# Antibody substitutions against Burkholderia Gp65

Target, Gp65 from Burkholderia: MSEIACIELSSVPEPLRAIAASRVDDVSGDRLVAFTGCPVIGREADHGEIEFSFPRGVDLRESFIDWMLYWGIPFRVFM

Starting Fv, with VH and VL each numbered sequentially: VH: QVQLVQSGAEVKKPGSSVKVSCKASGGTYDMDAIIWVRQAPGQGLEWIGRIVPVLDSANYNQKFKGRATITADKSTSTAYMELSSLRSEDTAVYYCARMENNGGYPTVYWGQGTLVTVSS VL: QIQLTQSPSSLSASVGDRVTITCSASSSVIPPYWYQQKPGKAPKAWIYYTSSLVSGVPSRFSGSGSGTDYTLTISSLQPEDFATYYCQQGYKPPWTFGGGTKVEIK

This is the structural model for those sequences.
């Protein structure tokens, strides 16, 4: 089971939100969201949340954690 | 209010190890990062690494990889930084700092610092 | 790793002067943090997101910049502003600090 990080989109600083890229994935139907400097692609969840699957590689996992910490983005972890 | 209290100053011989503690009170420890930074006399600040205790996840400056070990004990709200194979160049004030995420911006609280002196 | 170069390394100015400190990154970074440190004390967070003041920081402080070049400005220097100021980036590990700018009051 991969751990999931869940963030509120409204807690993402406006400079990042303003330039975030999104698209709908043709296969899964998920709305995918990419943030500047973030090594992991998020997917939209209910109620204004974005979910990220933690990468299995240690370097990418730690880079993702450091991205959230640097920008002061609160996150929950589950699974 | 968040407070970080560090262990007292230490004098160490070259080749030995030091373990500095950082006890947090107030705030939410499990979701916060504890960061370790040092400052050699008359010098600037240097990042050693950090831990996110809820993820049991530590990351290090490559310069210290293999010598530094950062851990946390959630039951006592205490983080530790251990540096091995000490040299005179490791003489510095070692700081812990806590990043707490409030209202979409980080709040950073610093410990008082721990002087580690490495001399023969 | 990303290097941050602060300029000047030190300066002396009179009360009431406008003071500007620069921080230049070796490659493009996302907005740096600024810290104030007084002798014998731990650093304090001062500015985040280029221009946002930490709670309690006087409004005479401001920050600006983009890309590789960032500034901290004190519009009217006060005696309590004597300190060393550091910029810090966390865009790419290792997180790095500038060398500091010491501000002295004449």

All structures and outcomes here are computed predictions rather than measurements.

## 1. VL I30L

VL Ile30 rests against target Tyr70 and Trp71. Does I30L disrupt association with the target?

Result: No, predicted association is essentially unaffected, and the starting design remains the incumbent. Leucine keeps only the Trp71 contact, suggesting that touching Tyr70 from here is dispensable.

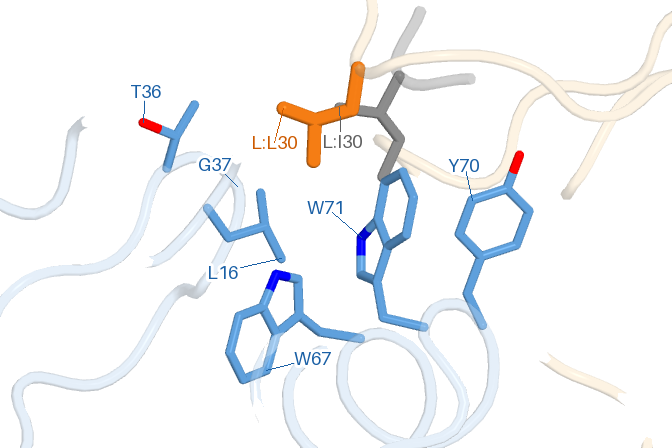
VL I30L (old side chain gray, new orange) near target Tyr70 and Trp71 (blue). Only one of the repeated predictions is pictured each time, with dashes for its possible hydrogen bonds; the discussion ignores those that don't recur across predictions.

## 2. VH N101S

VH Asn101, in CDR-H3, contacts target Gly72 and Pro74. Would the N101S candidate outcompete the incumbent?

Result: Yes, it is predicted to, and becomes the incumbent. Serine adds target Ile73, while VH Gly104 gains a backbone hydrogen bond with target Ser11. The smaller side chain may let the loop settle closer.

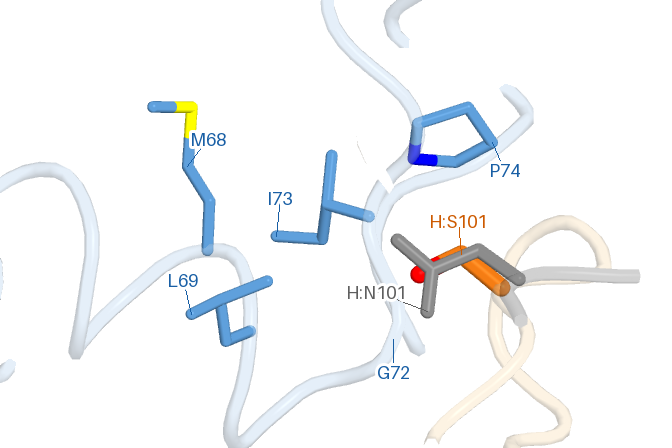
VH N101S beside target Gly72, Ile73 and Pro74.

## 3. VH G103F / VL G90R

VH Gly103 grazes target Ser11, Gly72 and Pro74, and VL Gly90 grazes target Tyr70. With G103F/G90R, is binding tightened or loosened?

Result: Loosened, by prediction. Neither larger residue gains a firm contact, and VH Arg50 loses its hydrogen bond to the target Glu62 backbone. Replacing either glycine may strain its loop.

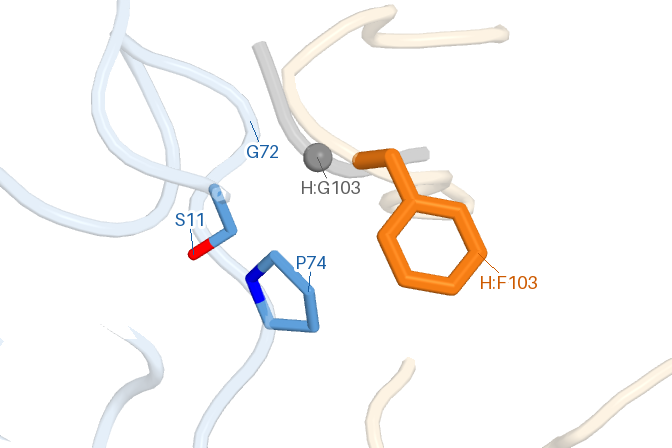
VH G103F near target Ser11, Gly72 and Pro74.

## 4. VH L55I / VL Y91F

VH Leu55 touches target Phe75, and VL Tyr91 touches target Gly37. Does L55I/Y91F retain, exceed or fall short of the incumbent's binding?

Result: Predicted binding falls short. Phenylalanine keeps Gly37 and isoleucine adds target Ile65 and Val77, but VH Met31 and Arg50 lose contacts. Isoleucine's branching may displace these neighbours, though neither substitution is isolated.

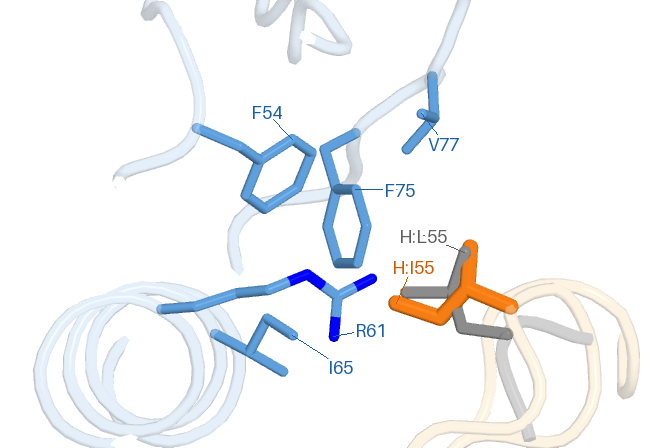
VH L55I among target Ile65, Phe75 and Val77.

## 5. VH V52L / VL Y33F

VH Val52 skims target Ile65 and Leu69, while VL Tyr33 lies against target Tyr70 and hydrogen-bonds to its backbone. Is V52L/Y33F predicted to bind more strongly?

Result: No, it is expected to bind more weakly. Leucine reaches target Phe75, but phenylalanine lacks the hydroxyl that bonds to Tyr70, a plausible but unproven cause.

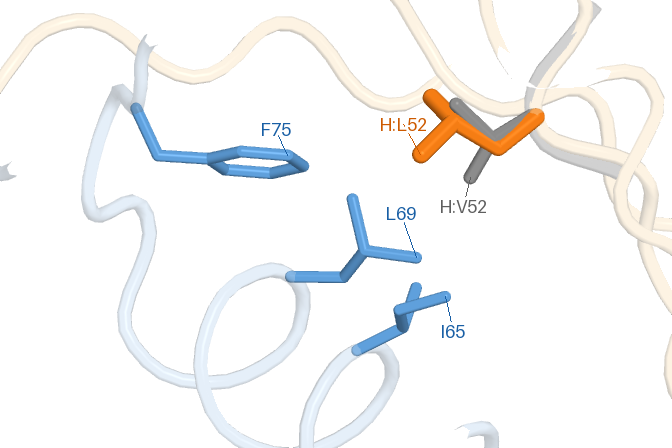
VH V52L near target Ile65, Leu69 and Phe75.

## 6. VH A33G

VH Ala33, in CDR-H1, sits against target Leu69. Does A33G disrupt association?

Result: No, predicted association is greatly promoted, giving a new incumbent. Glycine hardly reaches Leu69, but VH Ser101 now hydrogen-bonds to the target backbone at Ser11 and Gly72, and VH Leu55 meets target Phe54. A few other contacts lapse. Removing the methyl may let the binder seat better.

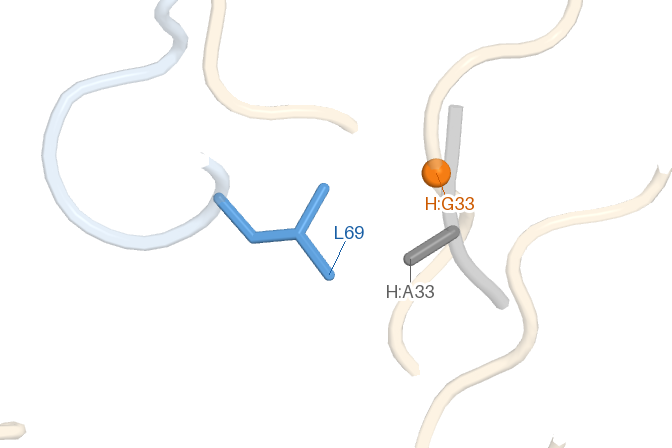
VH A33G beside target Leu69.

## 7. VH N59D

VH Asn59, in CDR-H2, lightly contacts target Glu62 and Asp66. Would the N59D candidate outcompete the incumbent?

Result: No, it is predicted to lose heavily. Its placement on the target is too uncertain to assign contacts. Repulsion between aspartate and the two target carboxylates is a likely reason.

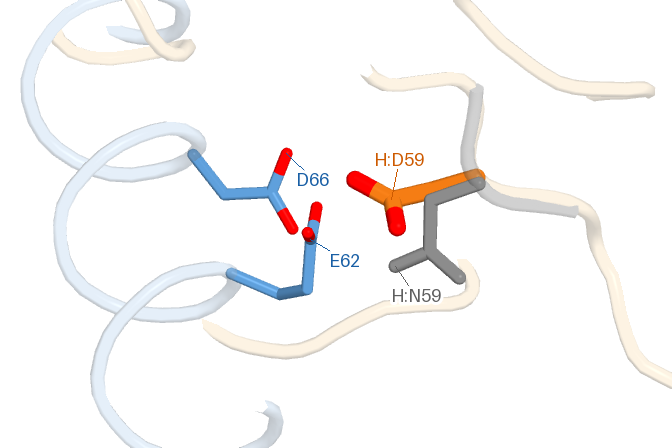
VH N59D, overlaid on the earlier design's pose, near target Glu62 and Asp66.

## 8. VL Y33I

VL Tyr33 contacts target Tyr70 and Trp71, making two hydrogen bonds with Tyr70. With Y33I, is binding tightened or loosened?

Result: Greatly loosened, as modelled. Isoleucine still meets Tyr70 but loses the bond to its backbone and the Trp71 contact. Together with candidate 5, this suggests that both ring and hydroxyl matter.

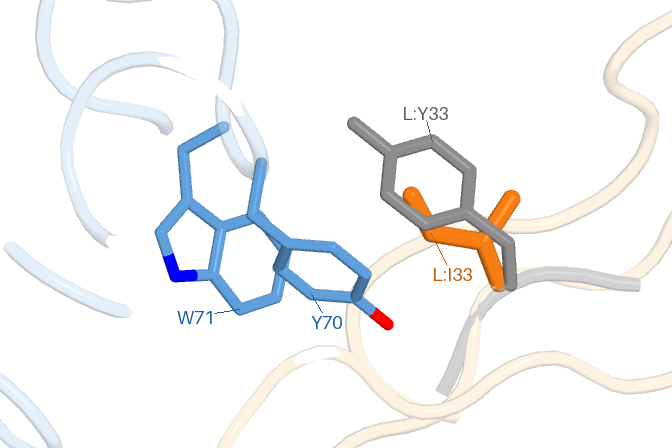
VL Y33I beside target Tyr70 and Trp71.

## 9. VH M99R/P106A

In CDR-H3, VH Met99 touches target Tyr70, and VH Pro106 touches target Pro13. Does M99R/P106A retain, exceed or fall short of the incumbent's binding?

Result: Predicted binding falls far short. Arginine adds hydrogen bonds to the target backbone at Leu69 and Tyr70, but alanine makes no lasting contact, and VH Gly104 loses its bond with target Ser10. Burying a charge, relaxing the loop, or both may be responsible.

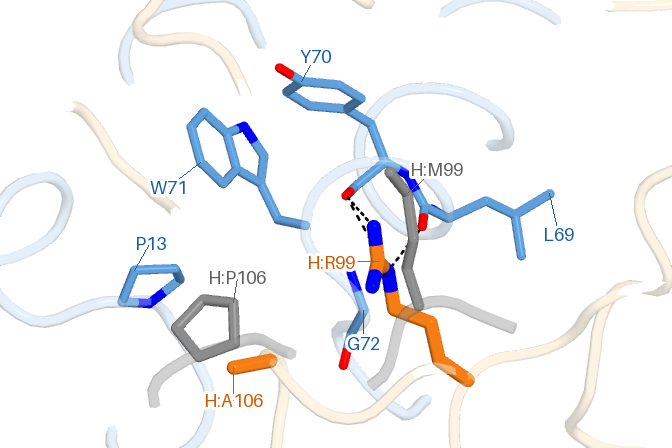
VH M99R/P106A near target Pro13, Leu69 and Tyr70.

## 10. VH S57Y

VH Ser57 hydrogen-bonds to target Glu62. Is the S57Y candidate predicted to bind more strongly?

Result: No, computed binding is weaker. Tyrosine keeps the bond and adds packing against target Glu62 and Ile65, so the contacts do not explain the decline.

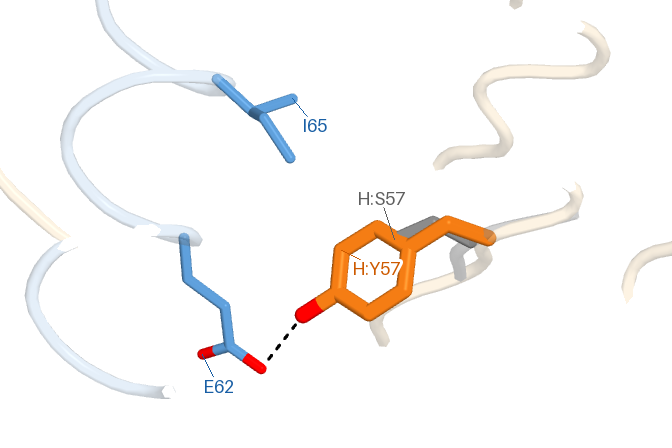
VH S57Y beside target Glu62 and Ile65.

## 11. VH D32Y/N59R

VH Asp32 only brushes target Leu69 and Pro74, as VH Asn59 does target Glu62 and Asp66. Does D32Y/N59R disrupt association?

Result: No, predicted association is promoted, and both substitutions join the incumbent. Tyrosine makes little contact, while arginine lies along Glu62 and forms a salt bridge with Asp66. Charge pairing plausibly helps, but the two contributions cannot be separated.

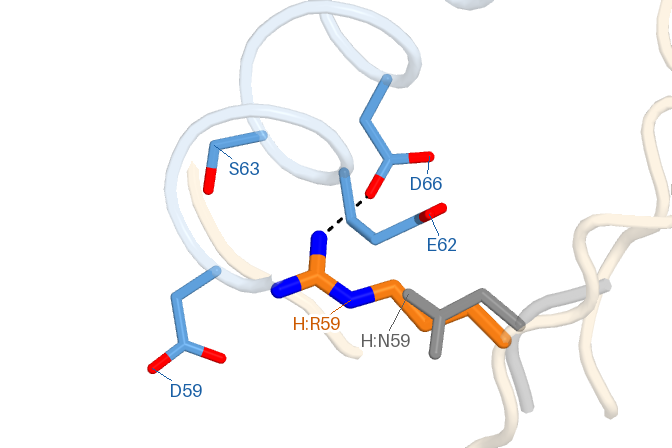
VH N59R near target Glu62 and Asp66.

## 12. VH M31Y/S101N

VH Met31 contacts target Phe75 and Val77, and VH Ser101 hydrogen-bonds to target Ser11 and Gly72. Would M31Y/S101N outcompete the incumbent?

Result: Plausibly not; they are evenly matched in prediction, so the incumbent stays. Tyrosine adds target Arg76 and bonds to the Val77 backbone, while asparagine bonds to the target backbone at Ser11 and Trp71. Given candidate 2, a gain from tyrosine might offset a cost from asparagine.

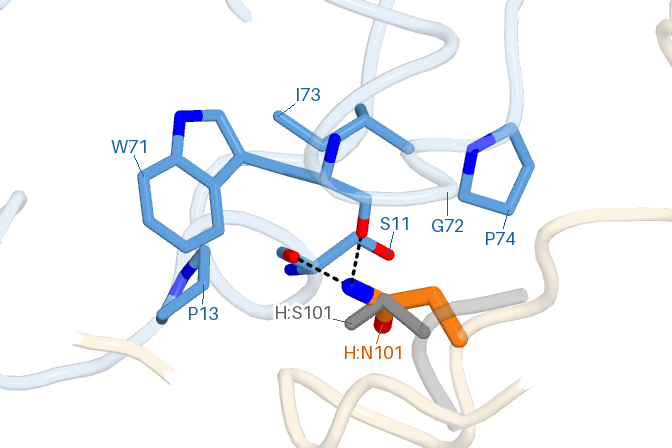
VH S101N near target Ser11, Trp71, Gly72 and Pro74.

## 13. VH R59Y

VH Arg59 touches target Glu62 and pairs with target Asp66. With R59Y, is binding tightened or loosened?

Result: Neither, by prediction, and arginine stays. Tyrosine keeps Glu62 without the salt bridge, while contacts shift elsewhere. A positive charge therefore seems optional here.

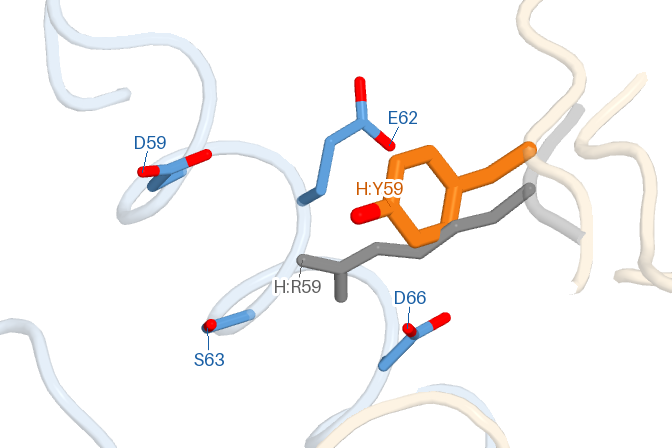
VH R59Y near target Glu62 and Asp66.

## 14. VH Y29F / VL P93S

VH Tyr29 rests on target Pro74, and VL Pro93 grazes target Asp66. Does Y29F/P93S retain, exceed or fall short of the incumbent's binding?

Result: It is predicted to exceed it, and both substitutions are kept. Neither new residue grips the target, but VH Met31 gains target Pro74 and a backbone hydrogen bond with Phe75, and VH Val54 reaches target Val77. The benefit looks indirect and could come from either substitution.

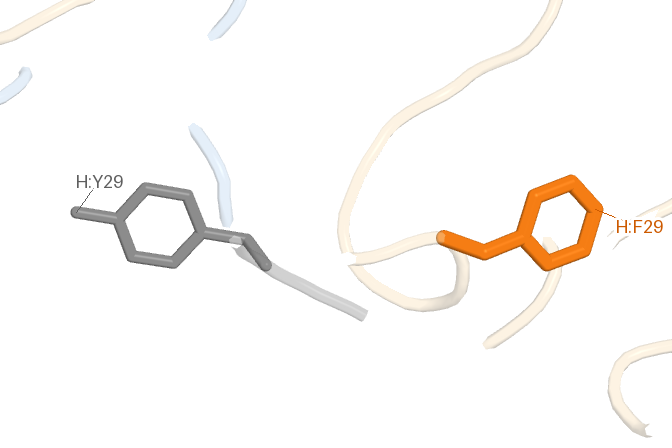
VH Y29F, with the old binder overlaid on the new pose and no target residue close enough to draw.

## 15. VH L55E/E100M

VH Leu55 now nestles among target Phe54, Ile65, Phe75 and Val77, while VH Glu100 skims target Gly72. Is L55E/E100M predicted to bind more strongly?

Result: No, predicted binding is comparable, and the incumbent stays. Methionine adds no direct contact. The new glutamate gives up Ile65 and Phe75 for a hydrogen bond to target Ser2 and a salt bridge with target Arg61, possibly an even trade.

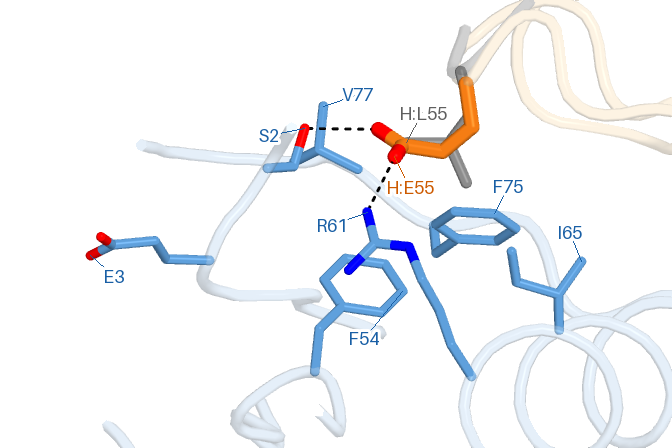
VH L55E near target Ser2, Phe54, Arg61 and Val77.

## 16. VH L55E

VH Leu55 occupies that same hydrophobic patch. Does L55E alone disrupt association?

Result: No, predicted association is about the same, and leucine stays. Glutamate again engages target Ser2 and Arg61, supporting the inference that polar contacts at the patch's edge can replace lost packing.

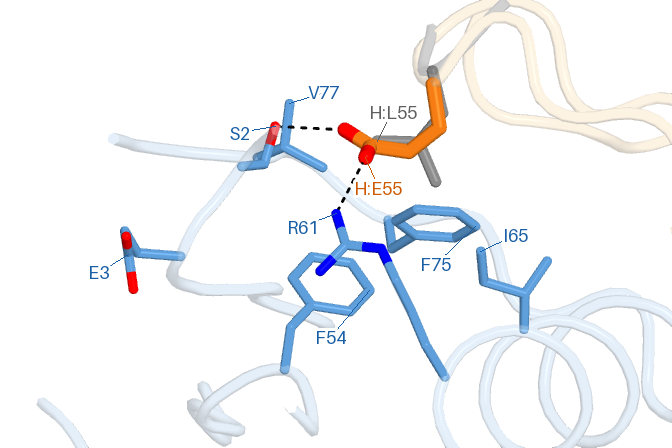
VH L55E among target Ser2, Arg61, Ile65 and Phe75.

## What the predictions favor

The best design carries VH Y29F/D32Y/A33G/N59R/N101S and VL P93S. It is predicted to bind far better than the start, with a confidently modelled interface.

Its sequence: VH: QVQLVQSGAEVKKPGSSVKVSCKASGGTFDMYGIIWVRQAPGQGLEWIGRIVPVLDSARYNQKFKGRATITADKSTSTAYMELSSLRSEDTAVYYCARMESNGGYPTVYWGQGTLVTVSS VL: QIQLTQSPSSLSASVGDRVTITCSASSSVIPPYWYQQKPGKAPKAWIYYTSSLVSGVPSRFSGSGSGTDYTLTISSLQPEDFATYYCQQGYKSPWTFGGGTKVEIK

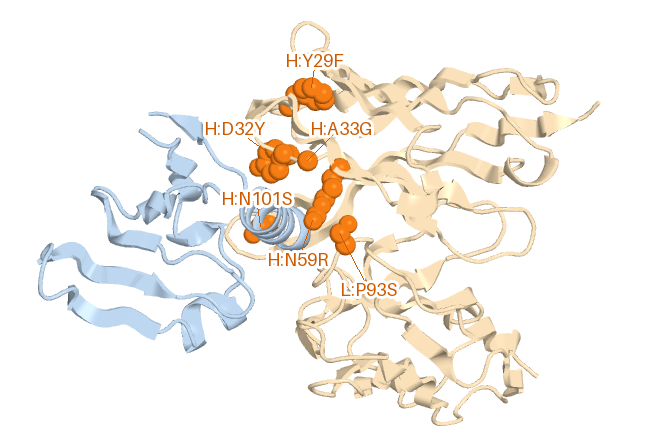
The final complex, with the target pale blue, the binder pale orange and side chains that differ from the start as orange spheres.

The modelled interface centres on target Leu69, Tyr70 and Trp71, covered by VL Ile30, Pro31, Tyr33, Tyr49 and Trp95 and by VH Met99. The predictions favor aromatic and nonpolar side chains here, especially tyrosine at VL 33. VH Met31, Val52, Val54 and Leu55 cover a second patch around target Phe75, where glutamate also serves at VH 55.

Target Glu62 and Asp66 form an acidic site met by VH Arg50. Beside it, the predictions favor serine over tyrosine at VH 57, and arginine or tyrosine at VH 59. Glycine at VH 33 and serine at VH 101 are also preferred, apparently letting CDR-H3 hydrogen-bond to the target backbone.

The predictions most strongly disfavor aspartate at VH 59, isoleucine at VL 33 and the VH M99R/P106A pair, and they give no reason to add bulk merely to gain contacts.